Side-chain swaps in a nanobody against a Chloroflexota deacylase

The starting design is a 125-residue nanobody modelled against the Cys-tRNA(Pro)/Cys-tRNA(Cys) deacylase from Chloroflexota.

Target sequence: MTINNVTRFLDSKKVKYQAFELPAEKLGAIESARLLGVSPKQVFKTIVVLRNKPGKPILAVVPGGSEVDLKALASAVGEKKLQLSTQAEAEKLTGLLAGGISPLALLNKGFQVWLDQSARNFDEIHISGGQRGLNIRLPVDALITLTNARMAVISHPENNQ

Starting nanobody: QLQLQESGPGLVKPSETLSLTCTVSGGSISNRFFIWGWIRQPPGKGLEWIGHIYSSGTTDYNPSLENRVTISVDTSKNQFSLKLSSVTAADTAVYYCARGPRPVGPGGPMNVAYRGQGTLVTVSS

Computed backbone of the complex, before any changes:
Amino acid sequence: MTINNVTRFLDSKKVKYQAFELPAEKLGAIESARLLGVSPKQVFKTIVVLRNKPGKPILAVVPGGSEVDLKALASAVGEKKLQLSTQAEAEKLTGLLAGGISPLALLNKGFQVWLDQSARNFDEIHISGGQRGLNIRLPVDALITLTNARMAVISHPENNQ
Amino acid sequence: QLQLQESGPGLVKPSETLSLTCTVSGGSISNRFFIWGWIRQPPGKGLEWIGHIYSSGTTDYNPSLENRVTISVDTSKNQFSLKLSSVTAADTAVYYCARGPRPVGPGGPMNVAYRGQGTLVTVSS
Repeated sequence: MTINNVTRFLDSKKVKYQAFELPAEKLGAIESARLLGVSPKQVFKTIVVLRNKPGKPILAVVPGGSEVDLKALASAVGEKKLQLSTQAEAEKLTGLLAGGISPLALLNKGFQVWLDQSARNFDEIHISGGQRGLNIRLPVDALITLTNARMAVISHPENNQ
Repeated sequence: QLQLQESGPGLVKPSETLSLTCTVSGGSISNRFFIWGWIRQPPGKGLEWIGHIYSSGTTDYNPSLENRVTISVDTSKNQFSLKLSSVTAADTAVYYCARGPRPVGPGGPMNVAYRGQGTLVTVSS
């Protein structure tokens, strides 16, 4: 079925995925997980990360309930320092609204994709379908292949005490 | 807070119709972002999706059961129901009603986000 360019692309690649309709608003990964009935650890958010020198941003794909570990990501990428984008920066750089940012919607933008190692705890994960209100569940291996994602431990728990 | 409660006879004779109702509280069955469905677990076996209904009244049924299944809603009572006709001993199971997120695209097993406590239905003479 065709909803947008992401679902059209997945269909053209014969990827076995599920699509779900959520309220078309800025939802976090935790609220999305609640509506989907899955663990927040299985719902991944896409964070736009900026390099300290000229270059395309990095897409860090990390689970709900976690934050990007900028130091670990910088080491994995081979950069001395990285910086989180603001929401306004992420939206300008991607052309997507926050809550709808997806590595599958950005394949032709030249962003390097890094997927948190915890994704390997699942056969399938949930990510945004590239617009608010669209959530995609797909095989982790397919996501890696389609985005040429690199993997590393690049997140740490939110509110870890 | 969402609660789902199954009700109906626990014993059904072979060849008759199994009829169950799910009463929904803490949420509206008319909410278009959700689907409402039935799953079952026969003794010693895994969960089997029976079918689900959308707020529009459209249904998706398990192909192995579709000739015998009817799922319907009663919005005035905030309830939905299951009828499974021509039952045999193979239909003995714990039956659960469930809510899941609304799928987009081809039908198939629902993603179960919440389910009731379940009710045992035994098919026996």

The nanobody's CDR3 loop lies along a target strand, with backbone hydrogen bonds from R102 to target E21 and from V104 to target A19. CDR1 also meets target E21, and both loops reach the helix carrying target L35 and L36.

All structures and binding effects here are predicted, not measured. Numbering is sequential along each chain, and residues are the nanobody's unless marked as the target's. Swaps are made on the working design, the best so far, and carried forward only where stated.

1. Q: Y114 grazes target R34. What is the predicted outcome of Y114→L? A: Essentially unchanged binding. Leucine makes no steady contact, suggesting that the ring contributes little here.

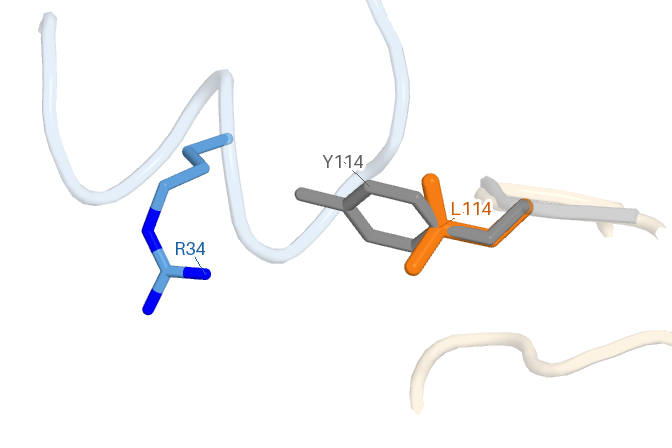
Y114→L beside target R34, with the old side chain gray, the new one orange and target residues blue. In every panel, a dashed line is a polar contact in that particular model; only those that persist from model to model count as bonds in the text.

2. Q: P101 rests against target F20 and L36. Is P101→T favourable or unfavourable? A: Strongly unfavourable in prediction. No reliable pose emerges. Proline may both fit this hydrophobic patch and hold CDR3 in shape.

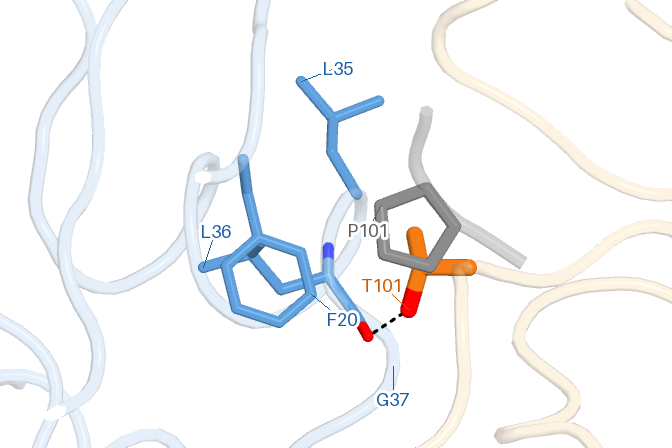
P101→T with target F20, L35, L36 and G37.

3. Q: At the same contact with target F20 and L36, does P101→L improve, impair or maintain binding? A: It is expected to impair it severely. The nanobody's placement is uncertain. Hydrophobicity alone apparently cannot replace proline's compact ring.

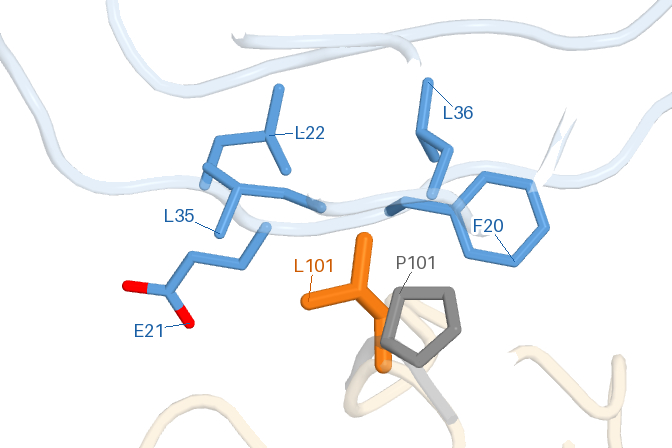
P101→L with target F20, L22 and L36.

4. Q: F33 lies against target E21, L22 and P23, and P101 against target F20 and L36. Is the binder improved by F33→V + P101→Y? A: It appears not; predicted binding worsens greatly. There is no dependable pose. Losing proline could suffice, but the swaps are not separated.

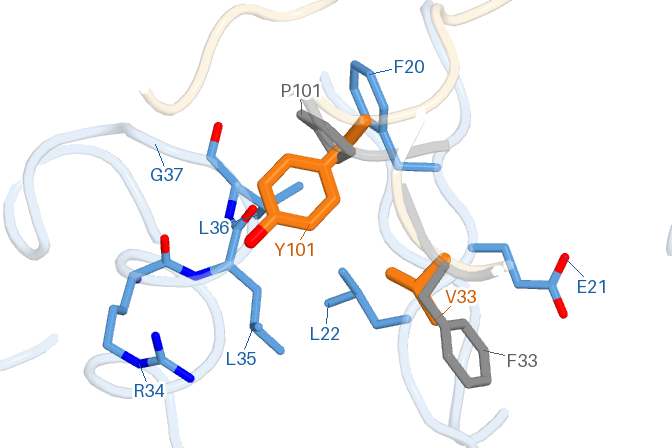
F33→V + P101→Y laid onto the working design's pose, near target F20, E21, L22 and L36.

5. Q: What follows from F33→R, replacing the ring on target E21, L22 and P23? A: Greatly impaired binding is predicted. The complex has no convincing arrangement. Despite the nearby glutamate, this spot seems to prefer a nonpolar ring to a flexible positive charge.

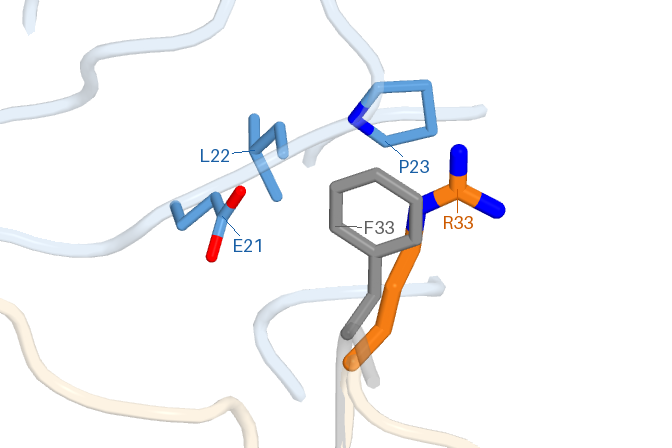
F33→R with target E21, L22 and P23.

6. Q: F33 covers target E21 to P23, while V104 touches target I3 and A19 to E21. Is F33→L + V104→A favourable or unfavourable? A: Unfavourable, as modelled. L33 reaches only target P23. A104 touches target A19 and F20 and makes backbone bonds with target T2 and A19, while R32 loses its salt bridge to target E21. Reduced packing at either position could be responsible.

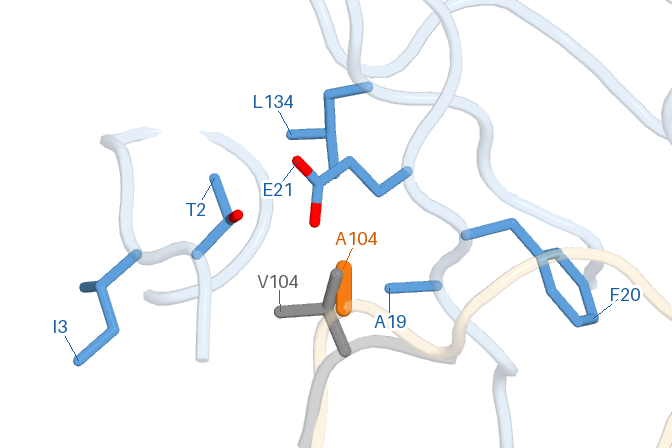
V104→A with target T2, I3, A19, F20 and E21.

7. Q: P103 only brushes target A19 and F20. Does P103→I improve, impair or maintain binding? A: It is predicted to improve it, and joins the working design. I103 settles against target Q18 and F20, and N111 gains a hydrogen bond to target R137. The branched side chain probably covers the strand more fully.

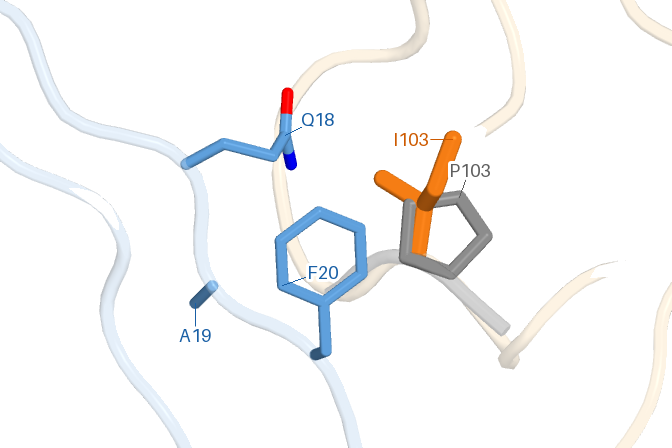
P103→I with target Q18, A19 and F20.

8. Q: S56 and T58 in CDR2 have no steady target contact. Is the binder improved by S56→D + T58→R? A: It appears so in prediction, and both are kept. Neither new residue engages the target, so their contacts do not explain the gain.

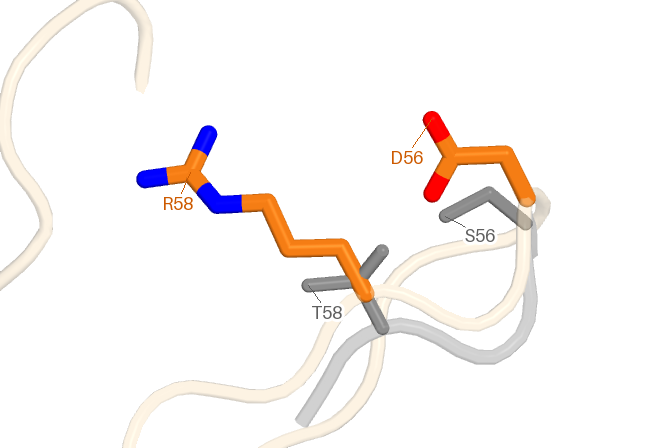
S56→D + T58→R, with no target residue close enough to draw.

9. Q: R32 forms a salt bridge with target E21, while P106 has no steady partner. What is the outcome of R32→S + P106→N? A: Impaired binding, as computed. The bridge disappears, N106 grazes target M1, and P109 gains a backbone hydrogen bond to target Q18. The lost charge pair is a plausible cause, though neither swap is isolated.

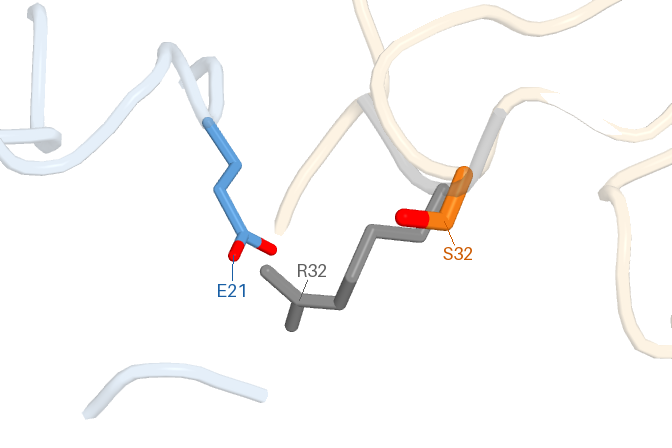
R32→S beside target E21.

10. Q: P101 sits on target F20 and L36, and A113 skims target R34 to G37. Is P101→L + A113→L favourable or unfavourable? A: Highly unfavourable in the model. No trustworthy pose results. P101→L did this alone, so the pair says little about A113.

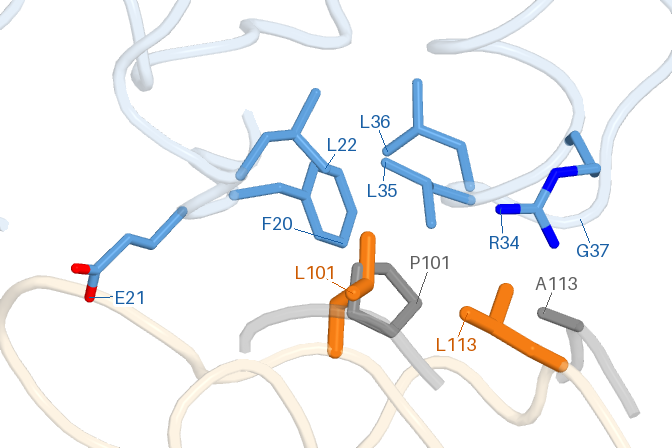
P101→L + A113→L with target F20 and R34 to G37.

11. Q: R102 meets target E21 through packing, a backbone bond and a salt bridge. Does R102→K improve, impair or maintain binding? A: It is expected to maintain it. Lysine preserves all three interactions, so either long, positive side chain seems to serve. The working design keeps arginine.

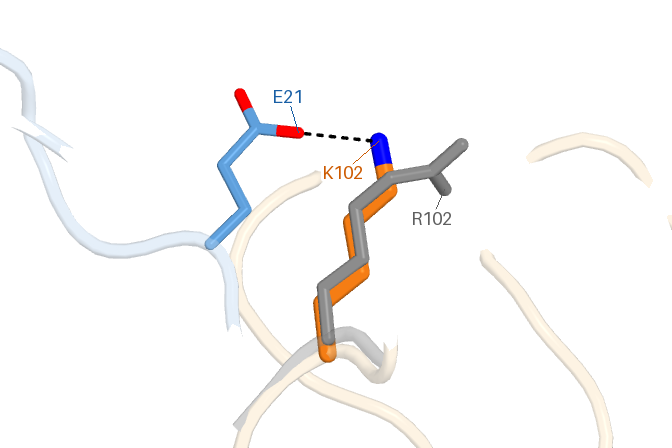
R102→K beside target E21.

12. Q: P101 contacts target F20 and L36. N111 touches target F20 and now hydrogen-bonds to target R137 and the backbone of target L36. Is the binder improved by P101→Q + N111→W? A: It appears not; predicted binding falls sharply. The pose is unresolved. Proline loss may explain this, although bulky tryptophan could also crowd the site.

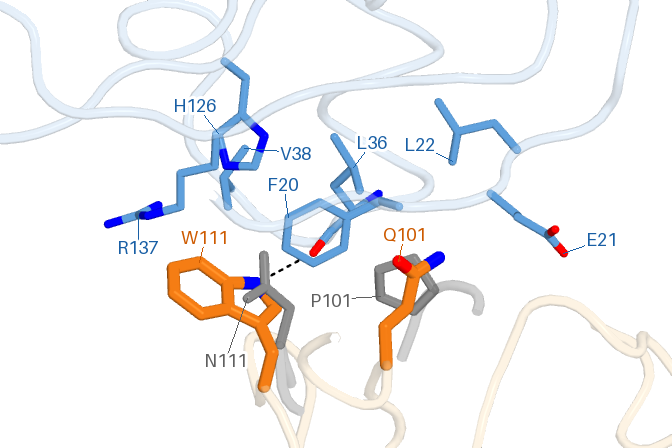
P101→Q + N111→W with target F20, L36, H126 and R137.

13. Q: R99 lies near the similarly charged target R34. What is the predicted outcome of R99→K? A: About the same binding. Lysine has no steady contact, and Y114 loses a hydrogen bond that it makes to target R34 in the working design. Reduced repulsion may offset that loss.

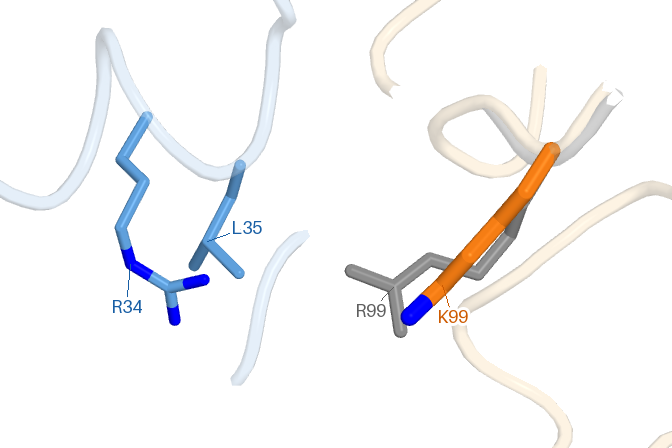
R99→K with target R34 and L35.

14. Q: I103 lies against target Q18 and F20. Is the reversal I103→P favourable or unfavourable? A: Unfavourable, by prediction. Proline hardly reaches target A19 and F20, and N111 loses its hydrogen bonds to target L36 and R137. Isoleucine may therefore help position the loop as well as supply packing.

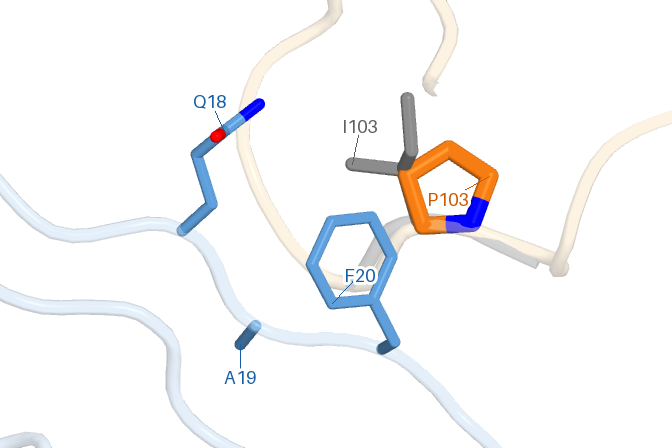
I103→P with target Q18, A19 and F20.

15. Q: F34 in CDR1 leans on target L35. Does F34→V improve, impair or maintain binding? A: It is predicted to maintain it. Valine gives up the contact, which suggests that this packing is dispensable.

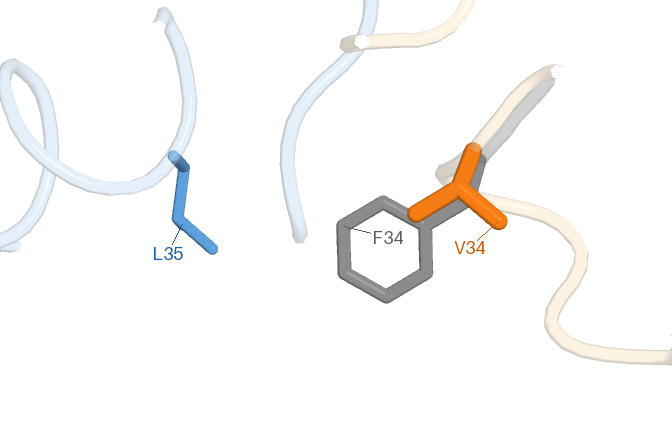
F34→V beside target L35.

16. Q: A113 lightly touches target R34 to G37, at the helix end. Is the binder improved by A113→L alone? A: It appears not; modelled binding is far worse. Leucine presses on target L35, while F34 loses that contact, Y114 loses its bond to target R34, and R99 no longer lies near that arginine. The added bulk probably wedges the surfaces apart.

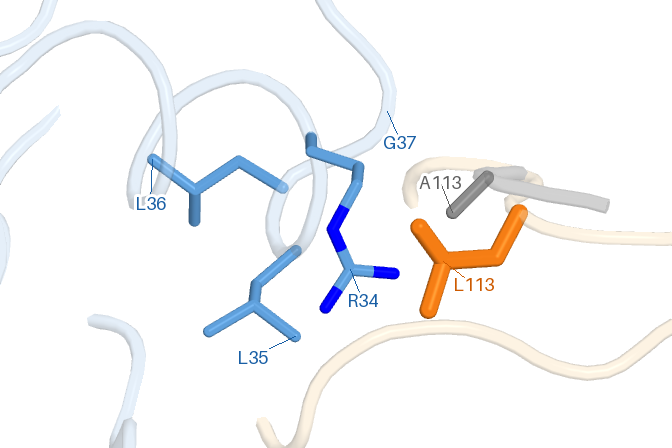
A113→L with target R34, L35, L36 and G37.

17. Q: P101 meets target F20 and L36, and V104 now touches target T2 and A19 to E21. What comes of P101→I + V104→N? A: Severely impaired binding is predicted. No credible pose remains. Polar asparagine may suit the strand poorly, but its effect cannot be separated from losing proline.

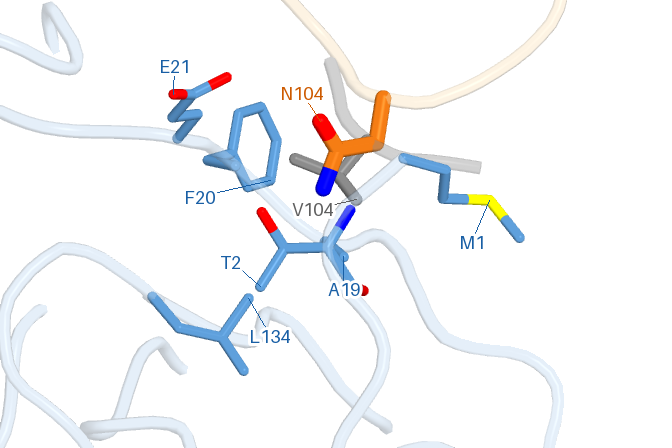
V104→N with target T2, A19, F20 and E21.

18. Q: N111 rests on target F20 and bonds to target R137 and the backbone of target L36. Is N111→Q favourable or unfavourable? A: Favourable in prediction, and it is kept. Glutamine retains those contacts and adds a hydrogen bond to target H126, although Y114 loses its bond to target R34. The extra methylene probably lets the amide reach another partner.

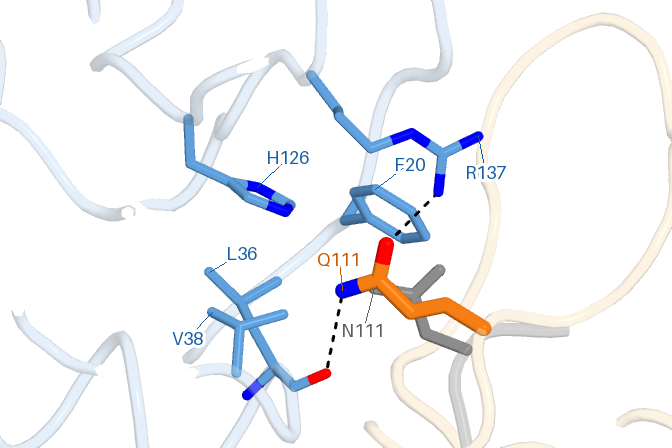
N111→Q with target F20, L36, H126 and R137.

The best design carries S56→D + T58→R + P103→I + N111→Q. It is predicted to bind far better than the start, with a confidently modelled interface.

Final nanobody: QLQLQESGPGLVKPSETLSLTCTVSGGSISNRFFIWGWIRQPPGKGLEWIGHIYSDGRTDYNPSLENRVTISVDTSKNQFSLKLSSVTAADTAVYYCARGPRIVGPGGPMQVAYRGQGTLVTVSS

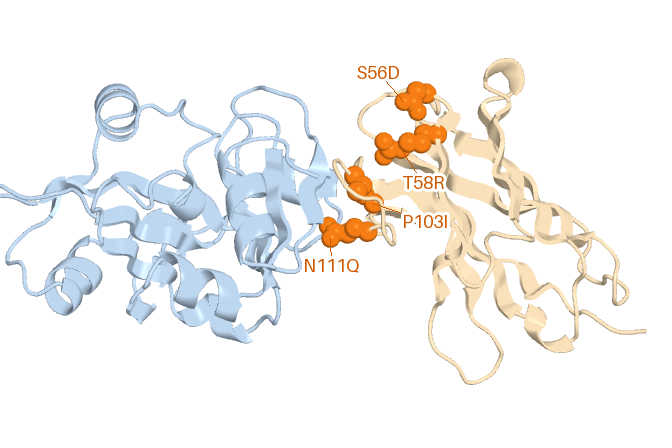
The final complex, with the target pale blue, the binder pale orange and side chains that differ from the start as orange spheres.

Against this target, the predictions favour a CDR3 that pairs with the strand's backbone and surrounds target F20. That means proline at binder position 101, branched hydrophobic residues at 103 and probably 104, and glutamine at 111 to reach target H126 and R137. They also favour an aromatic ring at 33 and positive charges beside target E21: arginine or lysine at 102, and probably arginine at 32. D56 and R58 help as a pair, for reasons that remain unclear.

Binder positions 34, 99 and 114 each tolerate the one swap tried. The predictions argue most strongly against replacing P101, putting arginine at 33, or adding bulk at 113, where small alanine appears to leave room for the target's helix.